Substitutions in an antibody Fv modelled against a FlgD/Vpr Ig-like domain

The target was the FlgD/Vpr Ig-like domain-containing protein from Bacteria division TA06.

Target sequence: MLLTPKTYFLGQNKPNPFQMTTSISYALPHGSRVTLGVYNIVGQLVRTVVDEWQPANVYSVAWDGRDEHGREVASGVYIYRLETEDFTATRKMVTLK

Starting Fv, numbered sequentially along each chain: VH: EVQLQQSGPVLVKPGASVKISCKASGYDVENYLIHWVRQSNGKSLEWIGRIALIDGKASYKHNFKDKASLTVDKSSSTAYMELHSLTSEDSAVYYCARLAHGYWGQGTTLTVSS VL: QAVVTQESALTTSPGETVTLTCRSSTGAVTEYNNANWVQEKPDHLFTGLIAGDNRRAPGVPARFSGSLIGDKAALTITGAQTEDEAIYFCALRYDFVSVFGGGTKLTVL

Predicted complex (target, then binder):
């Protein structure tokens, strides 16, 4: 057990703003079913980035700025939301196309 | 210290609606889910749903989707459950809880009687 | 429509070790079911004991332990005390929905 987080954490995406791809980091202190989704400002789901069970660890995942149909999203503000059985957090990100 | 403080007991007639509150304190309240559970007549527990204070996003067990409405007031760190179209079968003790951390509210007794 | 099954009642004595079990109708209980154990004492006092199969909640005595044994989740009380007389519920998670068992009434004589 080399690097077990003590708390949940959702990081700011990097780069932000981004043009093509951004990385989102988060930490799980316990094994969890994880959902990481990207939403537009009116709350509609744009993309599911993670939806699986994951053990305790620190994770980094990419979003390529595309919706569920593979189409590039418009420039603007998007929200990403991490949810487990007991934790949720949101942050904003900006894509400039 | 973690606390989940619920509103007091309620007696109502069939067909009424009621709103039960759960005020959370003593931890990073916005980022942890509040679960709602009920226990009828000392029987098994039923999970109703869960809600996040940070954005008010709720999920429900299917059989409670038309019975319960979960909301939050982020500024007061309070979660609410409104129960609709009450019948005597809805008489129970209702709890809010942080299931994964073992913290439970003291319970709110709901009695639906004519 | 998962059904979670527990022993209806168990009797033990102070100092004895007792194990309560929690069975899923859908198959073996695994870590993905994220078993939780909750204690109900008189006056509707609920306290979470174990989360994630084996994580003891803060302040819970070390005599309480959780595990997966065979196809079931288990709560073991090592050296039961008279104050452990209570009803014990397990909950199993299925896709962000939790299902409670019927509870086990533990008597400590």
């Amino acid at each position: 057990m080399l690097l077990t987080p003590k708390t949940y954490f959702l990081g700011q995406n990097k780069p932000n703003p981004f043009q093509m791809t951004t990385s989102i980091s988060y930490a799980l202190p316990h094994g969890s079913r994880v959902t990481l989704g990207v939403y537009n400002i009116v709350g509609q789901l744009v993309r599911t980035v993670v939806d699986e069970w994951q053990p305790a660890n620190v994770y980094s995942v990419a979003w390529d700025g595309r919706d569920e149909h593979g189409r590039e999203v418009a420039s603007g503000v998007y929200i990403y939301r991490l949810e487990t059985e007991d934790f949720t957090a949101t942050r904003k990100m900006v894509t400039l196309k | 210290e973690v606390q989940l403080q619920q509103s007091g007991p309620v007696l109502v007639k069939p067909g009424a609606s009621v709103k039960i509150s759960c005020k959370a304190s003593g931890y990073d309240v916005e980022n942890y889910l509040i679960h709602w559970v009920r226990q009828s007549n000392g029987k098994s527990l039923e999970w109703i749903g869960r809600i996040a204070l940070i954005d008010g996003k709720a999920s429900y067990k299917h059989n409670f989707k038309d019975k319960a409405s979960l909301t939050v007031d982020k500024s007061s760190s309070t979660a609410y459950m409104e129960l609709h179209s009450l019948t005597s079968e809805d008489s129970a003790v209702y709890y809010c809880a942080r299931l994964a951390h073992g913290y439970w509210g003291q319970g709110t007794t709901l009695t639906v009687s004519s | 429509q998962a059904v979670v099954t527990q022993e209806s009642a168990l009797t033990t004595s102070p100092g004895e070790t007792v194990t309560l079990t929690c069975r899923s109708s859908t198959g073996a209980v695994t870590e993905y079911n994220n078993a939780n154990w909750v204690q109900e004492k008189p006056d509707h006092l609920f306290t979470g004991l174990i989360a994630g199969d084996n994580r003891r909640a803060p302040g819970v005595p070390a005599r309480f332990s959780g595990s997966l044994i065979g196809d079931k989740a288990a709560l073991t009380i090592t050296g039961a005390q008279t104050e452990d007389e209570a009803i014990y519920f397990c909950a199993l998670r299925y896709d962000f929905v939790s299902v409670f068992g019927g509870g086990t009434k533990l008597t400590v004589l």

All structures and binding effects described here were inferred by computation rather than observed.

For heavy-chain Asn31Gly, the predicted verdict on binding was strongly unfavorable. In the parent, this CDR-H1 asparagine lay against target Phe87 and hydrogen-bonded to the backbone of target Thr88 through both its main chain and its side chain. The mutant could not be placed reliably on the target. Glycine removes the side chain and loosens the backbone, either of which may have undermined this attachment to a target strand.

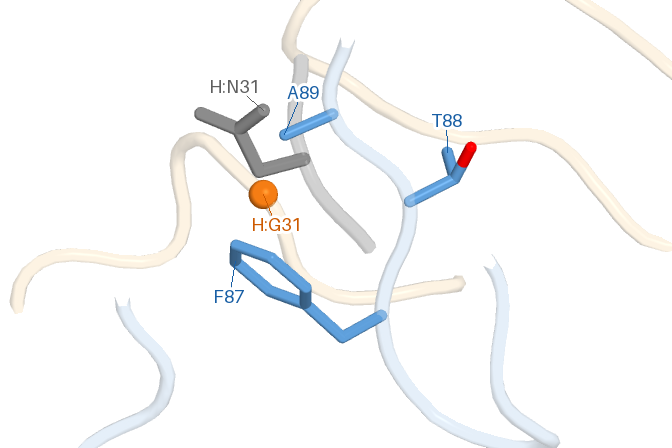
Heavy-chain Asn31Gly near target Phe87, Thr88 and Ala89, with the old side chain gray, the new one orange and target residues blue, as in all close-ups. These views use one predicted model apiece and draw its polar contacts as dashes; a bond that most other predictions lack is treated as absent in the text.

By the calculations, heavy-chain Leu33Met appeared to be neutral. Methionine preserved leucine's main-chain hydrogen bond to target Asp86 and its packing against Asp86 and Thr88, while touching Glu83 in place of Glu85. Nearby, heavy-chain Lys57 traded target Tyr39 and Arg81 for a salt bridge to Glu83. The exchange of one nonpolar side chain for another seemed only to redistribute contacts, and the parent was retained.

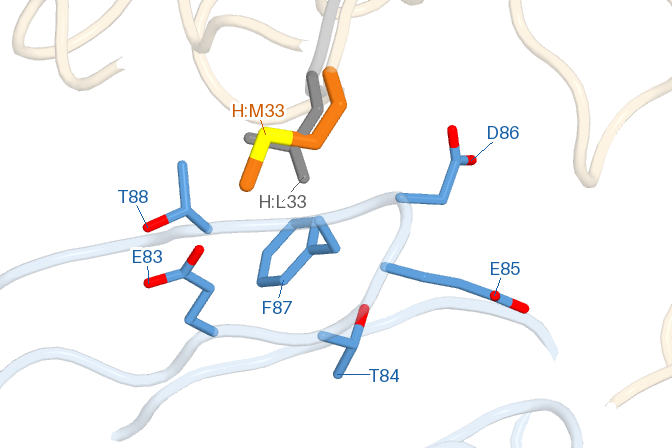
Heavy-chain Leu33Met beside target residues Glu83 to Thr88.

With heavy-chain Lys57Trp, predicted affinity fell. The CDR-H2 lysine had hydrogen-bonded to target Tyr39 and rested against target Arg81, despite their like charges. Tryptophan removed that repulsion, but no dependable model of the complex emerged. Its rigid ring may have fitted poorly where a slender, flexible chain had lain.

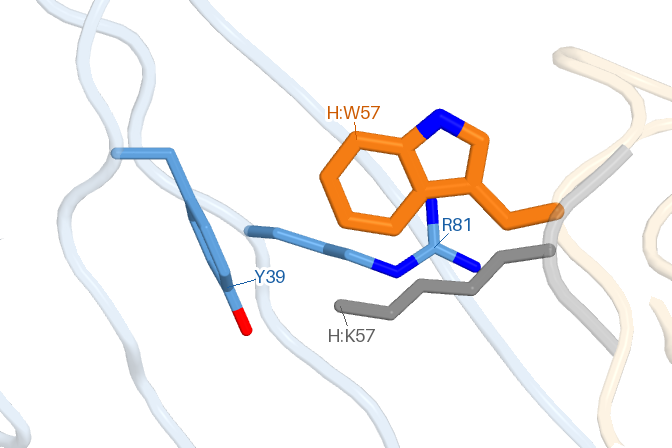
Heavy-chain Lys57Trp with target Tyr39 and Arg81.

For heavy-chain His101Asp combined with light-chain Asn34Asp/Phe96Asn, the computed verdict was strongly unfavorable. Heavy-chain His101 had contacted target Asp86, light-chain Asn34 had hydrogen-bonded to target Glu85, and light-chain Phe96 had grazed target Thr35. The mutant's binding mode was uncertain. Two new carboxylates facing an acidic loop suggested repulsion, although no substitution could be blamed individually.

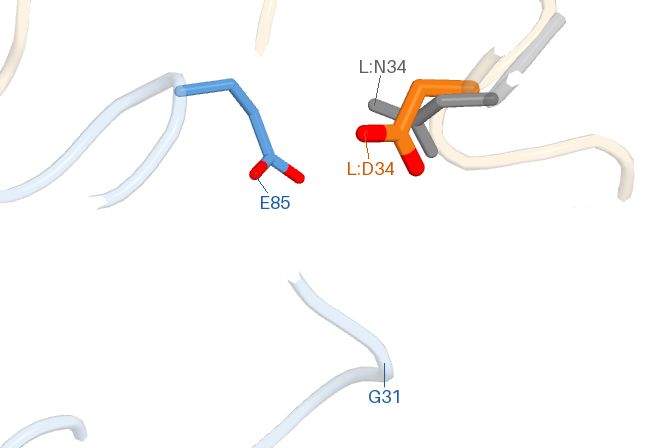
Light-chain Asn34Asp, laid onto the parent's pose, with target Gly31 and Glu85.

In the modelling, light-chain Arg55Asp appeared to compromise binding severely. The CDR-L2 arginine had lain against target His30 and hydrogen-bonded to it, and without it no convincing complex was found. Aspartate is much shorter and oppositely charged, so it probably could not reproduce either interaction.

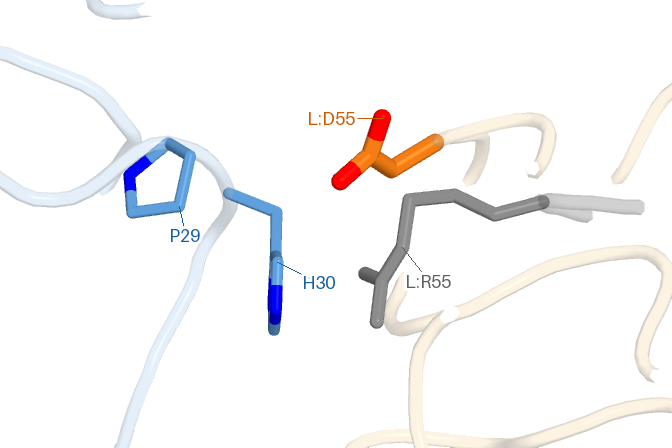
Light-chain Arg55Asp near target Pro29 and His30.

When heavy-chain Asn31Leu was introduced, expected affinity dropped sharply, and the orientation of the Fv became uncertain. Leucine is close to asparagine in size and could in principle cover target Phe87, but its side chain cannot hydrogen-bond to the backbone of target Thr88. Taken with the glycine mutant, this suggested that the position depended on its polar amide.

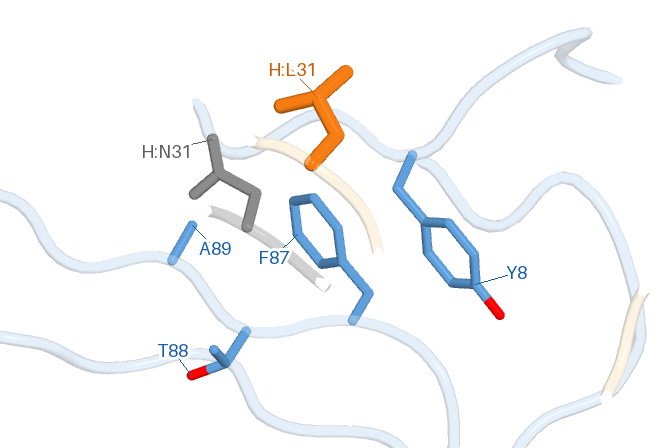
Heavy-chain Asn31Leu with target Tyr8, Phe87, Thr88 and Ala89.

The predicted verdict on heavy-chain His101Glu with light-chain Asn34Tyr/Arg93Leu was strongly unfavorable. In the parent, light-chain Asn34 and Arg93 both met target Glu85, while heavy-chain His101 met target Asp86. The mutant gave no trustworthy structure of the complex. Together the substitutions added a negative charge, removed a positive one and replaced a small amide with a bulky ring, plausibly spoiling the fit to the acidic loop.

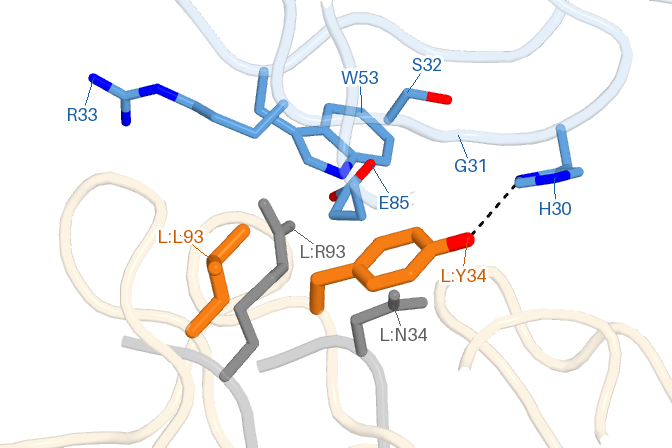
Light-chain Asn34Tyr/Arg93Leu with target His30 to Arg33, Trp53 and Glu85.

According to the calculations, heavy-chain Arg50His/Lys57Asp with light-chain Arg55Ser appeared to weaken binding greatly. Heavy-chain Arg50 had formed a salt bridge with target Glu83, heavy-chain Lys57 had reached target Tyr39 and Arg81, and light-chain Arg55 had held target His30. Aspartate might have been expected to suit Arg81, but with three long basic side chains shortened at once, the Fv found no well-defined position. Their separate effects could not be resolved.

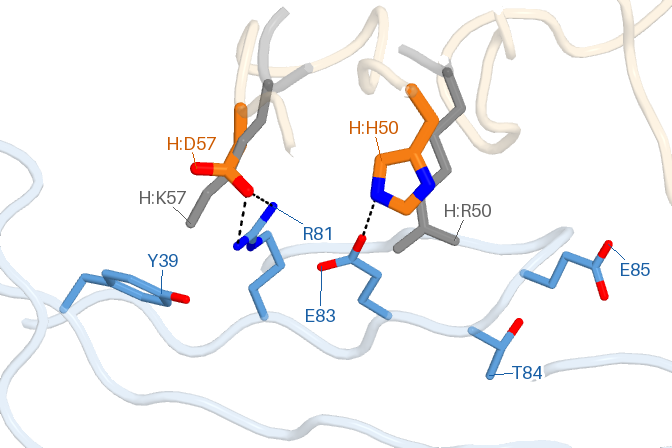
Heavy-chain Arg50His/Lys57Asp with target Tyr39, Arg81, Glu83, Thr84 and Glu85.

With light-chain Tyr32Lys, predicted affinity rose substantially. Both the old and the new CDR-L1 side chain lay against target Trp53, and the only change noted elsewhere was loss of the hydrogen bond between heavy-chain Lys57 and target Tyr39. Lysine can lay its methylene groups along an indole ring and offer it a cation, but the contacts did not explain so large a gain. This mutant became the parent.

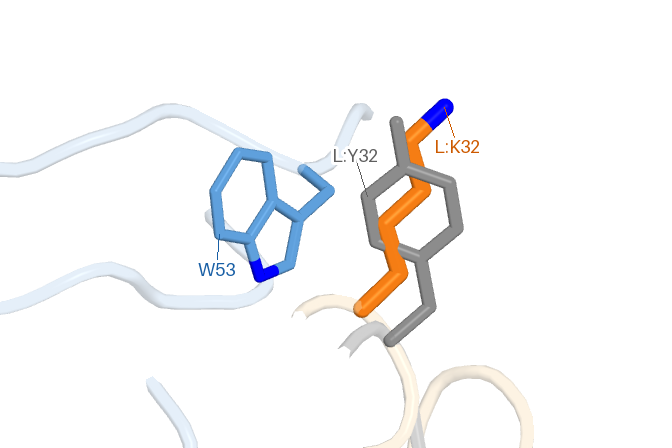
Light-chain Tyr32Lys beside target Trp53.

For heavy-chain Ala52Gly, the modelled verdict was strongly unfavorable. The alanine had sat against target Thr88, which glycine scarcely reached. Although heavy-chain Ile54 now made fuller contact with that threonine, heavy-chain Tyr32 lost target Phe87 and heavy-chain Leu33 lost its main-chain hydrogen bond to target Asp86. A single methyl group in CDR-H2 thus seemed to help hold CDR-H1 in register.

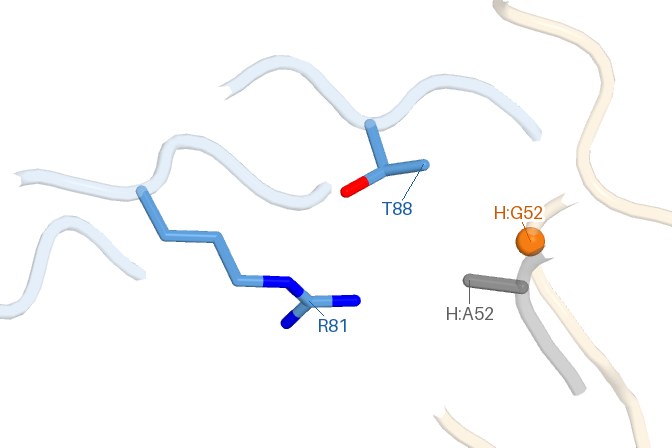
Heavy-chain Ala52Gly with target Arg81 and Thr88.

Computationally, light-chain Arg55Ser, now tested alone, appeared to compromise binding. Serine only brushed target His30 and lost the hydrogen bond. New contacts, including light-chain Asp53 against His30 and light-chain Asn34 bonded to the backbone of target Gly31, did not compensate. As with aspartate, a short side chain seemed unable to replace the reach of arginine.

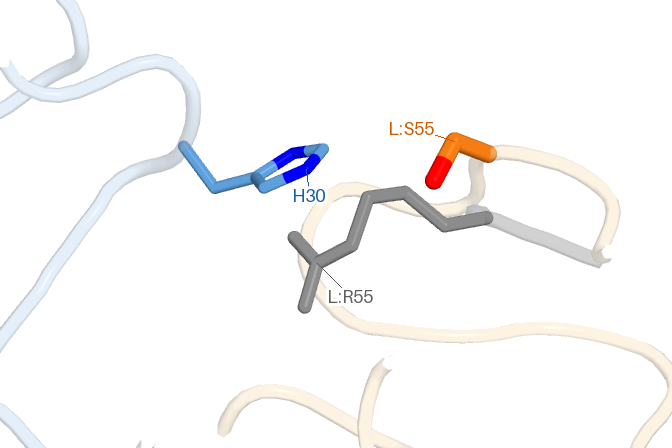
Light-chain Arg55Ser beside target His30.

When light-chain Asp95Thr was introduced, predicted affinity held steady. The CDR-L3 aspartate had formed a salt bridge with target Arg33, whereas threonine made only glancing contact. The ion pair apparently contributed little, perhaps because water competed for both charges. The parent, with Asp95, was retained.

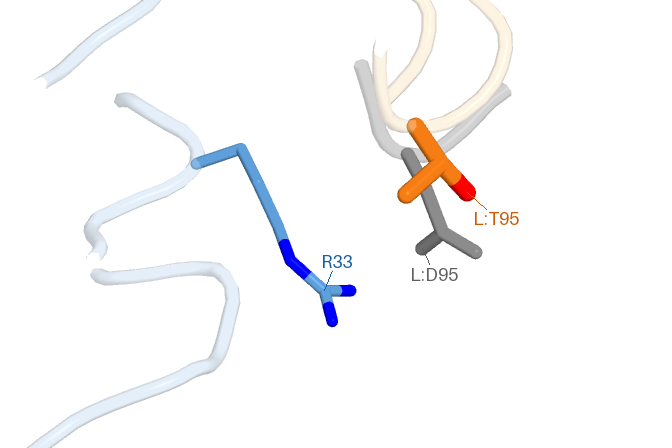
Light-chain Asp95Thr beside target Arg33.

For light-chain Asn34Phe/Arg93Gly/Asp95Pro, the computed verdict was strongly unfavorable. Phenylalanine touched target Glu85 but could not supply asparagine's hydrogen bond, glycine gave up the salt bridge that Arg93 made to Glu85 in this parent, and proline hardly met target Arg33. Since the bridge to Arg33 had seemed dispensable, depriving Glu85 of its polar partners was the likelier cause, although glycine and proline could also have distorted CDR-L3.

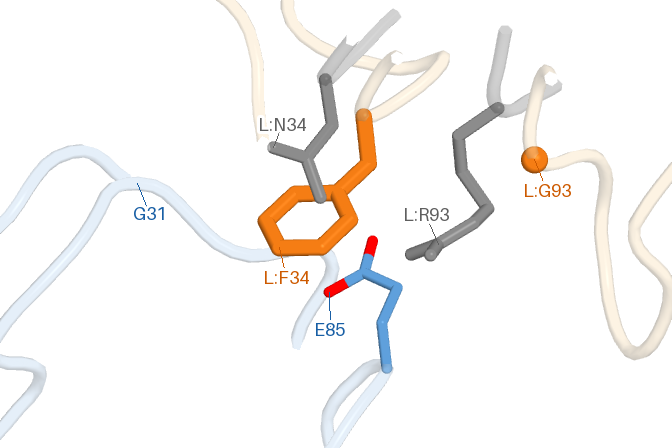
Light-chain Asn34Phe/Arg93Gly with target Gly31 and Glu85.

By the calculations, heavy-chain Leu33Arg/Arg50Met/Ile54Leu appeared to impair binding. The new arginine hydrogen-bonded to the backbone of target Thr84 and Glu85 but lacked leucine's contact with Thr88. Methionine gave up the salt bridge to target Glu83, while Leu54 lay more closely against target Thr88 and Ala89 than isoleucine had. Heavy-chain His35 also lost a hydrogen bond to the Glu85 backbone. With gains and losses so mixed, the contacts did not identify the cause.

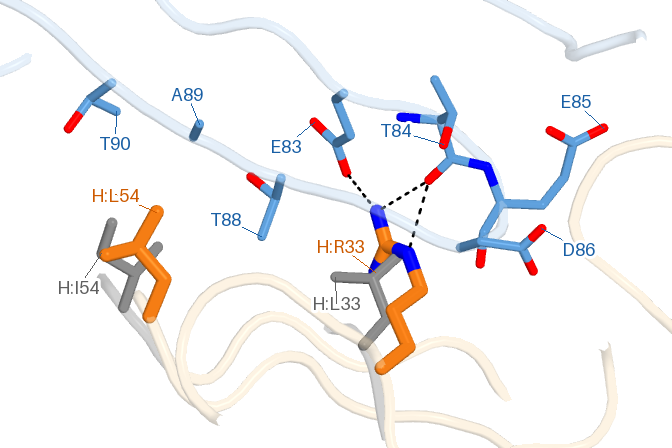
Heavy-chain Leu33Arg/Ile54Leu with target Glu83 to Asp86 and Thr88 to Thr90.

With heavy-chain Leu33Asn, expected affinity rose. Asparagine kept the main-chain hydrogen bond to target Asp86, added hydrogen bonds to target Thr88 and to the backbone of Thr84 and Glu85, and lay against Asp86 and Phe87. A compact amide seemed to satisfy polar groups in this loop that leucine and methionine could only cover. Arginine had reached the same backbone without bonding to Thr88, though its accompanying substitutions clouded the comparison. Asn33 was carried forward alongside light-chain Lys32.

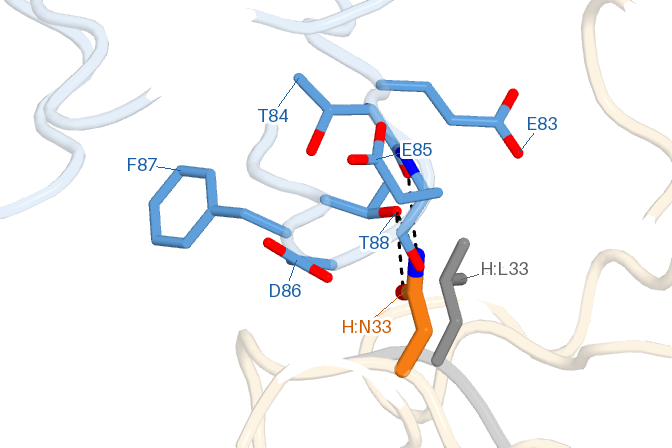
Heavy-chain Leu33Asn beside target residues Glu83 to Thr88.

For heavy-chain Arg50Ile/Leu53Met/Ala100Ser, the predicted verdict was favorable. Isoleucine remained against target Glu85 but surrendered the salt bridge to Glu83, and residue 53 made no consistent target contact before or after. In CDR-H3, Ser100 hydrogen-bonded to target Asp86, which alanine had only skimmed in this parent. That bond was a plausible source of the gain, but no mutant isolated it. All three substitutions entered the new parent.

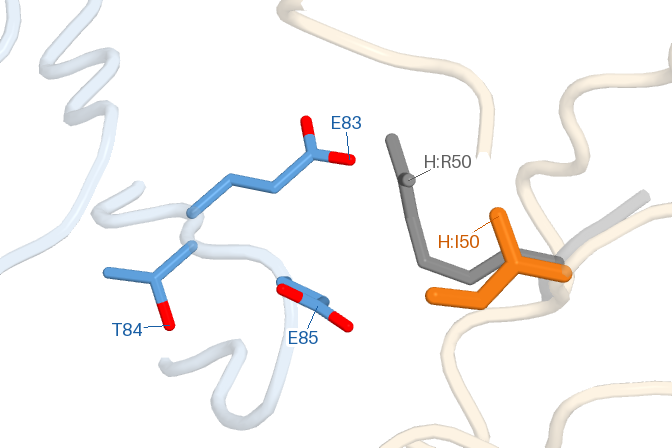
Heavy-chain Arg50Ile with target Glu83, Thr84 and Glu85.

In the modelling, heavy-chain Ser100Asp with light-chain Arg55Gln/Arg93Lys appeared to compromise binding. Aspartate replaced the hydrogen bond to target Asp86 with a like charge, although heavy-chain His101 gained a bond to that residue. Glutamine still touched target His30 but did not hydrogen-bond to it. Lysine touched target Glu85 without forming the salt bridge, and light-chain Asn34 lost its bond to Glu85 as well. Any of these changes could have contributed, and the parent was kept.

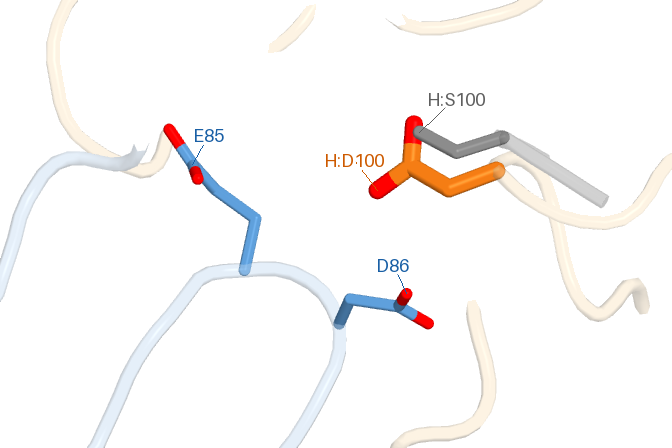
Heavy-chain Ser100Asp with target Glu85 and Asp86.

The best design overall therefore carried heavy-chain Leu33Asn/Arg50Ile/Leu53Met/Ala100Ser and light-chain Tyr32Lys. Its interface was modelled with confidence, and it was predicted to bind far better than the starting Fv.

Final sequence: VH: EVQLQQSGPVLVKPGASVKISCKASGYDVENYNIHWVRQSNGKSLEWIGIIAMIDGKASYKHNFKDKASLTVDKSSSTAYMELHSLTSEDSAVYYCARLSHGYWGQGTTLTVSS VL: QAVVTQESALTTSPGETVTLTCRSSTGAVTEKNNANWVQEKPDHLFTGLIAGDNRRAPGVPARFSGSLIGDKAALTITGAQTEDEAIYFCALRYDFVSVFGGGTKLTVL

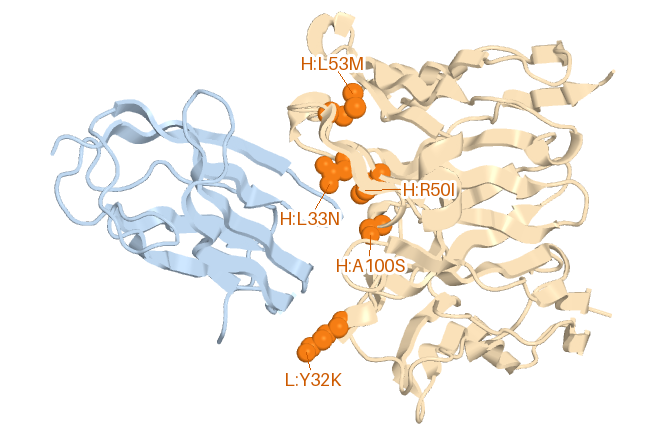
The final complex, with the target pale blue, the binder pale orange and side chains that differ from the start as orange spheres.

Taken together, the predictions favored a binder that surrounded the target's Thr84 to Phe87 loop and the adjoining Thr88 with well-placed hydrogen bonds. On the heavy chain, this meant asparagines at 31 and 33 to engage the target backbone, the methyl group of Ala52 against Thr88, and probably a small hydroxyl at 100 for Asp86. On the light chain, Asn34 and Arg93 served target Glu85, although they were only ever changed in combination. Lysine was preferred to tyrosine at light-chain 32 beside target Trp53, and the long arginine at light-chain 55 suited target His30. The salt bridges to target Arg33 and Glu83 appeared expendable.

The predictions disfavored glycine at heavy-chain 31 or 52, leucine at heavy-chain 31, tryptophan at heavy-chain 57 and short side chains at light-chain 55. They also went against every combination that placed a new carboxylate beside target Glu85 or Asp86, or stripped Glu85 of its polar partners.